# Side-chain requirements of a minibinder against a Myxococcus N-acetyltransferase

The target, an N-acetyltransferase from Myxococcus, has the sequence: MMRPAEERDAPALARIYNQAMKPGIYAVPVNKPVTAEDRVAWLKRFQPPFGAWVYETPSGDVQGWCSLIPFAVRPSYPGIAEISAYVDETHRASGIGGLLLACLVSEARKRGLRSLVSLAFEKNVVSISGCLQAGFRPMALLPDVATFGDHFETVAWIQKDLLEEDPPALRHLLEKGSSSRGGAR

The starting design is a 71-residue minibinder: MTIEEGLKRAEEYLEKKNLKEKYESKAYIADGNVLIALFKNGRLKEIIIVSIKNGSLIHFDVKEGKLLEII

Structure prediction before any mutation:
Amino acid sequence: MMRPAEERDAPALARIYNQAMKPGIYAVPVNKPVTAEDRVAWLKRFQPPFGAWVYETPSGDVQGWCSLIPFAVRPSYPGIAEISAYVDETHRASGIGGLLLACLVSEARKRGLRSLVSLAFEKNVVSISGCLQAGFRPMALLPDVATFGDHFETVAWIQKDLLEEDPPALRHLLEKGSSSRGGAR
Amino acid sequence: MTIEEGLKRAEEYLEKKNLKEKYESKAYIADGNVLIALFKNGRLKEIIIVSIKNGSLIHFDVKEGKLLEII
């Protein structure tokens, strides 16, 4: 089940994010582990239209999370958000990544956003593949812009127009999420 | 289909399109898909995605942002 992230989720947010720092994964460039306290502070900084969500099992285990954050530090690109999505390493084959992206698209539309951006390492094939299937399209490759240990890596700028029709795979996931909630307006 | 069947389908597609001679490939399993990433000179050029659920195959050019084929 997807739900808004809460401060009690901070240990899971930190744990899952830190799993993505491994060099062979190409998901996160930062070397220092993030703490639960860092994630509490991070959650407190969200302002509309931005937010974070968790995927929680019926037993209460958080197995993934995602976020909508400001795209740039300058005031107001008000129609756009940057996305992040992370799945617990022991569940990466479980289809959770697709559910996280569907949640982000659904929430972004509710909040009046027009575009989503993922800034992913070029070698993060899993993330790029998920975005392409969700209807994101590459806008640019940014050579050697991100630090990664002792060298630089290329970042892909991948963007989805939220006003366009969704690909069938994403549409299917959005329909599942909608039907499980049952017609609330 | 199984992961092994998905890998075989992706491999057959690579051979049909003569992509194995053009690129270095790496295989990934993620989110109910078999992914084949195609690299040249260390740069990601194309991705092939085979859905385990329905067997569909999608071929993307990453740099140009183009869908090359759906099967």

The site centres on two largely helical stretches of the target, R92 to G98 and V125 to Q133, with E122 and K123 in a loop and P138 and L141 on strands. The starting binder presents its β-strands to V125, V126, I128, S129, L132 and Q133. Its D31 hydrogen-bonds to the target backbone at R92 and from G95 to G98, while its R43 pairs with target E122.

All structures and outcomes below come from computational prediction and may not reflect real binding. Each mutant is built on, and compared with, the best design so far, called the current lead. Mutations always refer to the binder.

## 1. I58M and K63R

The expectation is that I58M and K63R together strengthen binding. Neither I58, on the fourth strand, nor the loop residue K63 has a steady target contact. M58 now lies against target Q133, and R63 against target L141. The longer side chains plausibly bridge gaps, although their contributions cannot be separated. This mutant becomes the current lead.

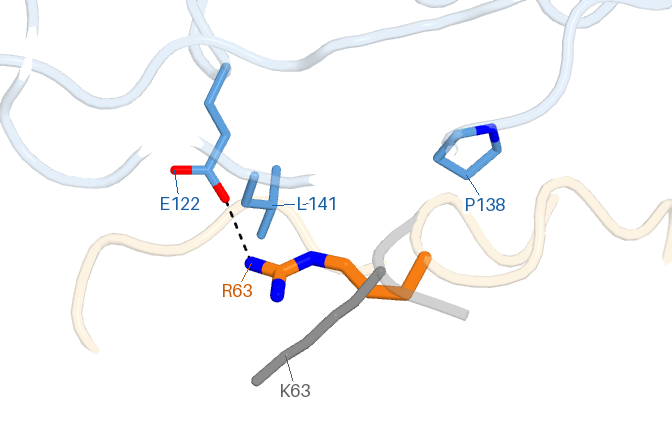
K63R near target E122, P138 and L141, with the old side chain gray, the new one orange and target residues blue. Each close-up shows one of several predicted models, with close polar atoms joined by dashes; the text counts only contacts that most of the models share.

## 2. F39W

For F39W, predicted binding goes up. On the second strand, F39 only grazes target K123 and V125, whereas W39 rests against E122 and K123. The larger indole ring probably covers the aliphatic portions of these charged residues. W39 is carried forward.

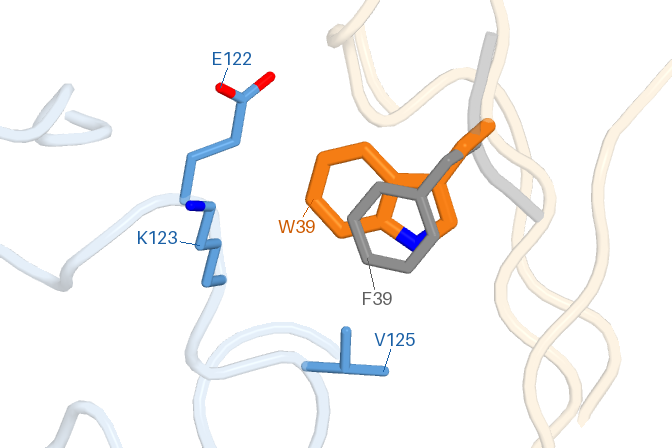
F39W with target E122, K123 and V125.

## 3. R43I

R43I is expected to weaken the complex with the target. R43, on the third strand, forms a salt bridge with target E122 and a hydrogen bond to T154. Isoleucine can make neither and scarcely reaches E122. The loss of these polar interactions is the likely cause, and R43 is kept.

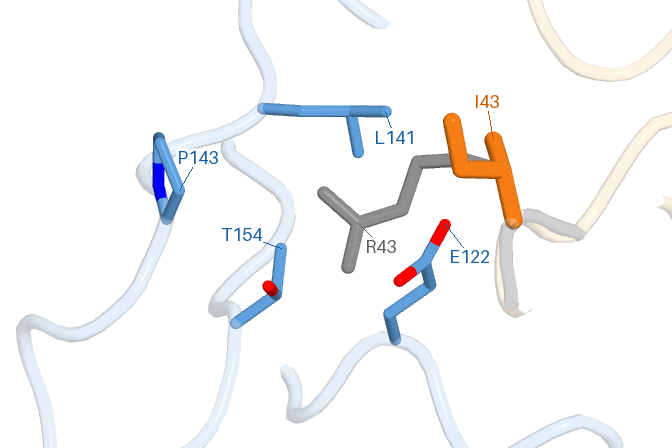
R43I with target E122, L141, P143 and T154.

## 4. L35I and K53R

With L35I and K53R, the binder is predicted to hold the target about as before. On the second strand, L35 contacts target V126 and S129; I35 retains only S129, while binder Y28 gains V126. The loop residue K53 has no steady partner, and R53 brings its positive charge near that of target K176. These shifts may be minor or may offset one another. Neither mutation is retained.

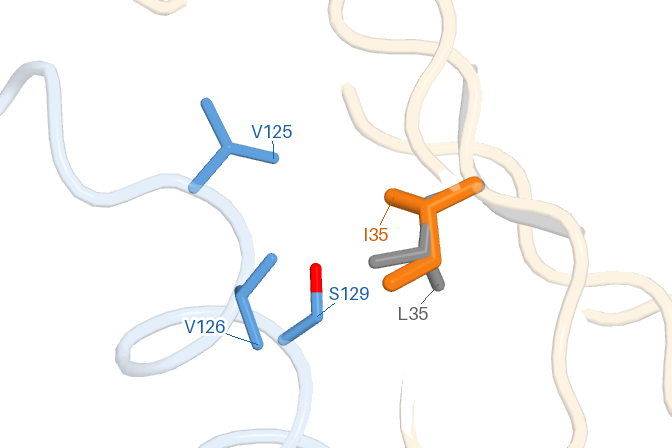
L35I with target V125, V126 and S129.

## 5. F60L and E64Y

Following F60L and E64Y, the target is predicted to be bound far worse than by the current lead. F60, on the fourth strand, spans target L132 and Q133, but leucine reaches only L132. In the nearby loop, E64 brushes target R137 and P138, and Y64 brushes only P138. Elsewhere, binder I49 loses target S129 and binder Y28 gains V126. Removing the phenyl ring may loosen the packing, but neither mutation is tested alone. Both are discarded.

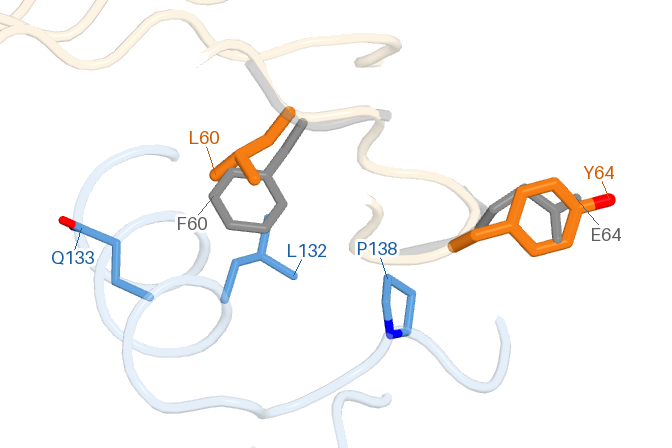
F60L and E64Y with target L132, Q133 and P138.

## 6. R43W

Modelled binding with R43W worsens. Tryptophan exchanges the bonds to target E122 and T154 for packing against L141 and P143, and binder D31 loses its hydrogen bond to the I96 backbone. Together with R43I, this suggests that hydrophobic contact is a poor substitute for the charge pair. R43 again stays.

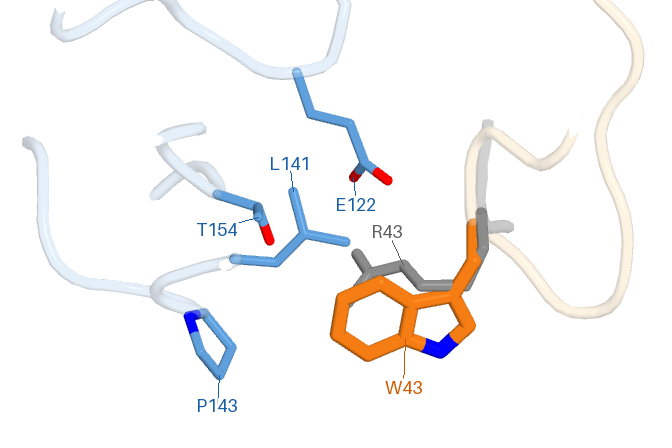
R43W with target E122, L141, P143 and T154.

## 7. D31Y

The prediction is that D31Y weakens binding. From its loop, D31 hydrogen-bonds to the backbone of target G95, I96, G97 and G98, an arrangement typical of a carboxylate capping the start of a helix. Tyrosine preserves the main-chain bond to R92 and lies against V87 and V126, but gives up the cap. The new packing apparently fails to compensate, and D31 is kept.

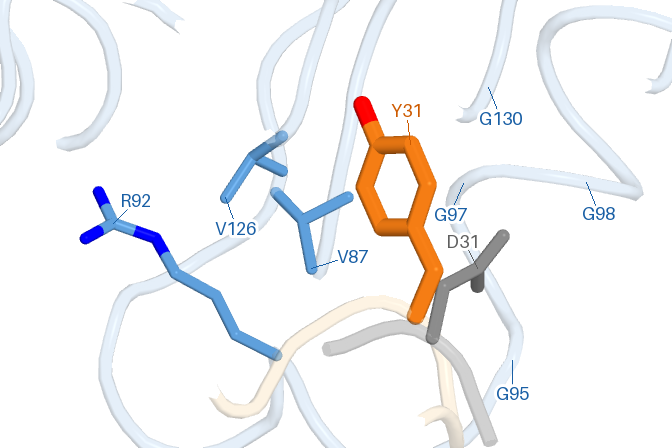
D31Y with target V87, R92, G95, G97, G98 and V126.

## 8. D31E and G65D

For D31E combined with G65D, predicted binding falls sharply. The mutant cannot be placed reliably on the target, so its contacts are unknown. Glutamate keeps the charge of D31 but may be too long for the backbone pocket. G65, on the fifth strand, only skims target L132, R137 and P138, and aspartate there could crowd the interface or strain the fold. Either mutation could be responsible, and neither is kept.

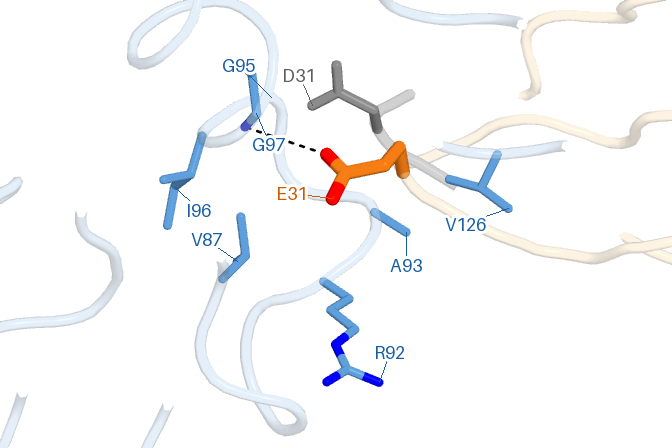
D31E with target V87, R92, A93, G95, I96, G97 and V126.

## 9. M58I and F60P

M58I with F60P is expected to weaken the complex greatly. Again, no dependable bound arrangement emerges. In the current lead, both positions contact target Q133, and F60 also covers L132. M58I restores the starting residue, while proline removes the aromatic ring and a backbone NH from a strand. Proline is the likelier culprit on chemical grounds, though its effect is not isolated. The current lead stands.

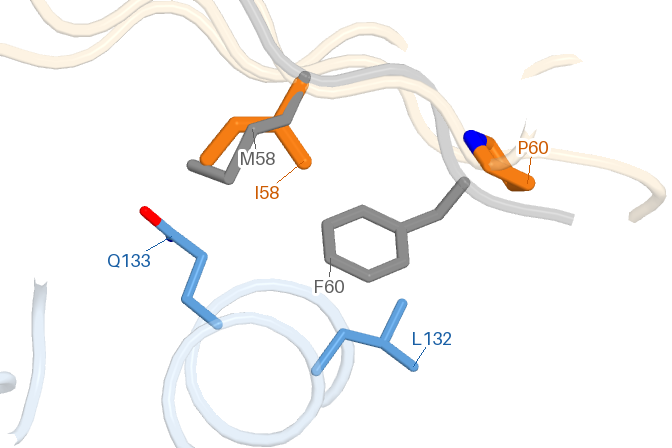
M58I and F60P with target L132 and Q133, the mutant laid onto the earlier design's pose.

## 10. N33Q

With N33Q, the binder may well bind the target more tightly, according to the prediction. N33, on the second strand, makes only marginal contact with target Q133. Glutamine is longer by one methylene and hydrogen-bonds to it, which probably outweighs the loss of contact between binder I49 and target S129. This mutant becomes the current lead.

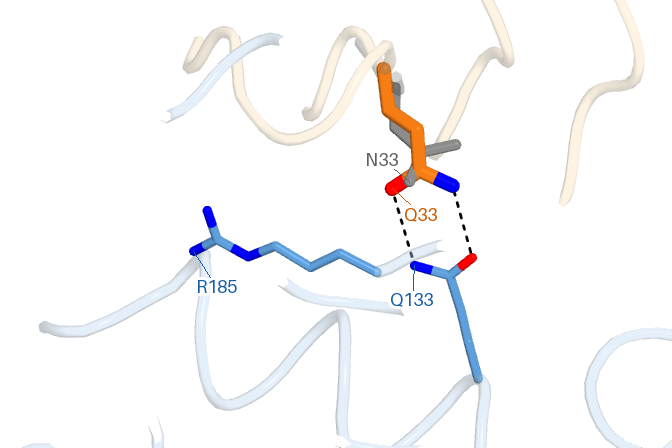
N33Q with target Q133 and R185.

## 11. L35I

Following L35I alone, the target is expected to be bound about as well as by the current lead. Here isoleucine contacts both target V126 and S129, just as leucine does. This patch seems indifferent to the branching of the side chain, and L35 remains.

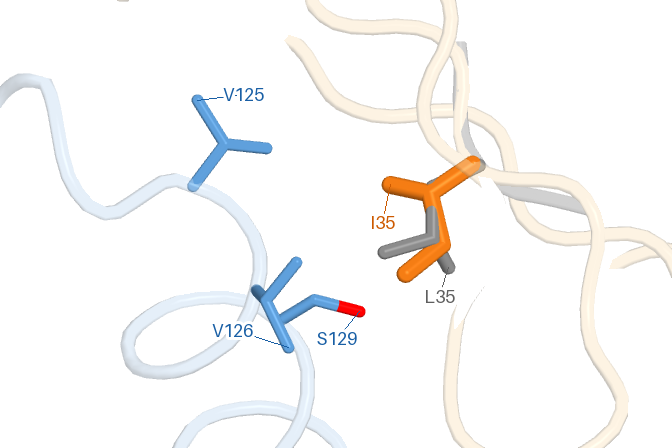
L35I with target V125, V126 and S129.

## 12. G32A and L35I

Predicted binding with G32A and L35I holds roughly steady. The loop residue G32 forms a main-chain hydrogen bond with target A93, which alanine preserves, and I35 still meets V126 and S129. With the contacts unchanged and no clear gain, neither mutation is adopted.

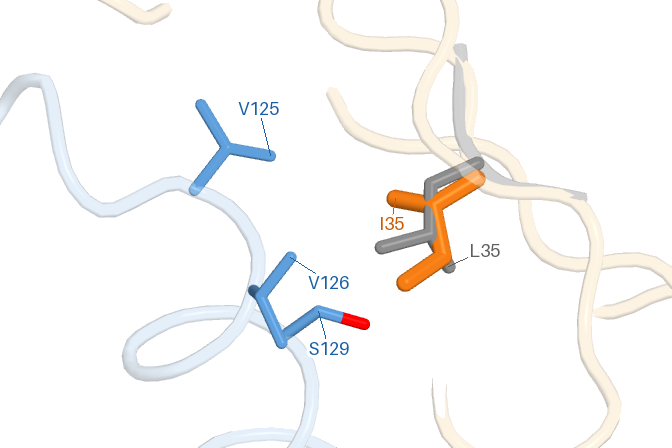
L35I with target V125, V126 and S129.

## 13. V62K

The expectation is that V62K weakens binding substantially. The loop residue V62 sits at the fringe of target I128, L132 and P138, whereas lysine finds no steady partner. Binder I47, F60 and L67 gain contacts with I128, P138 and L132, respectively, but binder D31 loses its bonds to R92, I96 and G97. A long, charged side chain beside this hydrophobic patch may shift the whole binder and disturb the cap. V62 is kept.

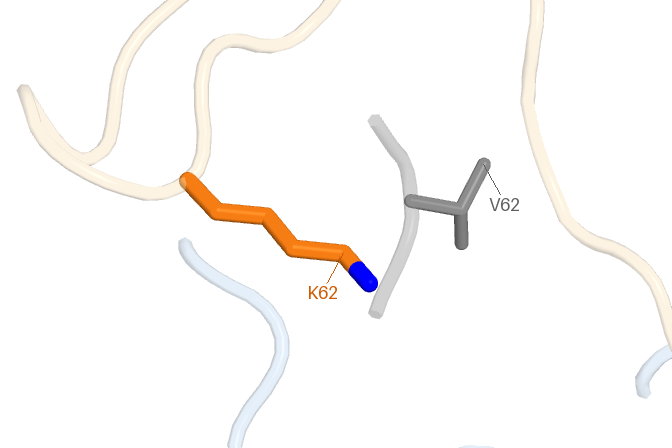
V62K, with the old binder laid onto the new pose and no target residue near enough to be drawn.

## 14. G32A

For G32A alone, computed binding stays essentially level. The hydrogen bond to target A93 persists, as is reasonable for a bond between main-chain atoms. The added methyl group appears tolerated but unproductive, and G32 remains.

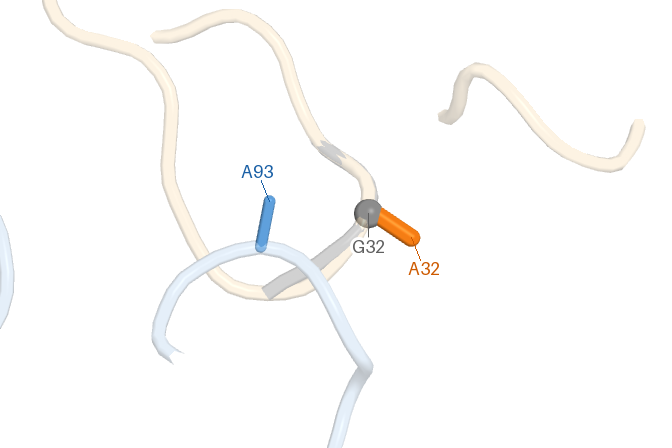
G32A with target A93.

## 15. A30E

A30E is expected to weaken the complex. A30, on the first strand, rests against target V126. Glutamate keeps that contact and adds both packing and a salt bridge with target R92, so the contacts do not explain the decline. Partly burying a carboxylate beside V126 and the acidic binder residue D31 could be costly. A30 is kept.

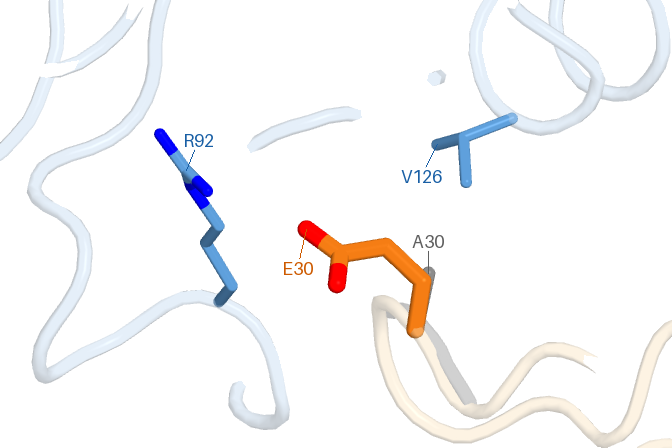
A30E with target R92 and V126.

## The final design and the requirements of the site

The best design is mutant 10, which carries N33Q, F39W, I58M and K63R: MTIEEGLKRAEEYLEKKNLKEKYESKAYIADGQVLIALWKNGRLKEIIIVSIKNGSLMHFDVREGKLLEII

Its interface is modelled with confidence, and it is predicted to bind far better than the starting design.

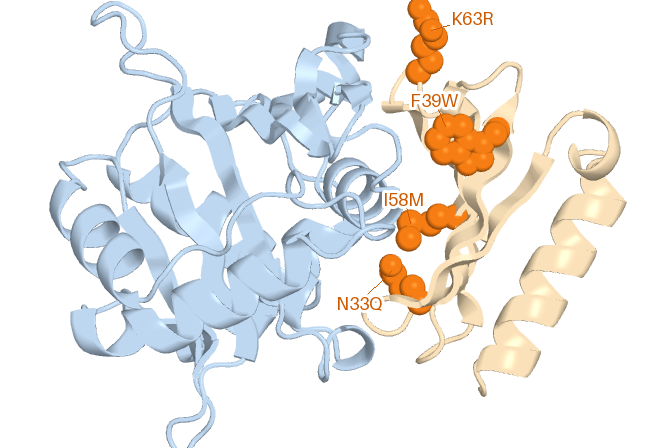
The final complex, with the target pale blue, the binder pale orange and the side chains that differ from the start as orange spheres.

The predictions favor a largely hydrophobic sheet held by well-placed polar anchors. Binder Y28, A30, L35, A37, L44 and I47 cover target V125, V126, I128 and S129, with isoleucine an acceptable alternative at position 35. The anchors are aspartate at 31, against the target backbone from G95 to G98, and arginine at 43, paired with target E122. Position 32 bonds through its main chain and accepts glycine or alanine.

At the margins, the predictions favor side chains with enough reach: tryptophan at 39 for target E122 and K123, and glutamine at 33 for target Q133. Binder I49, M58 and F60 also meet Q133, and F60 covers L132. M58 and R63 are supported only as a pair, and R63 has no steady contact in the final model.

The same predictions argue against trading either anchor for hydrophobic bulk, and against glutamate at 30 or lysine at 62. They also counsel caution in replacing F60, lengthening D31 or placing aspartate at 65, although each of these is tested only alongside another mutation.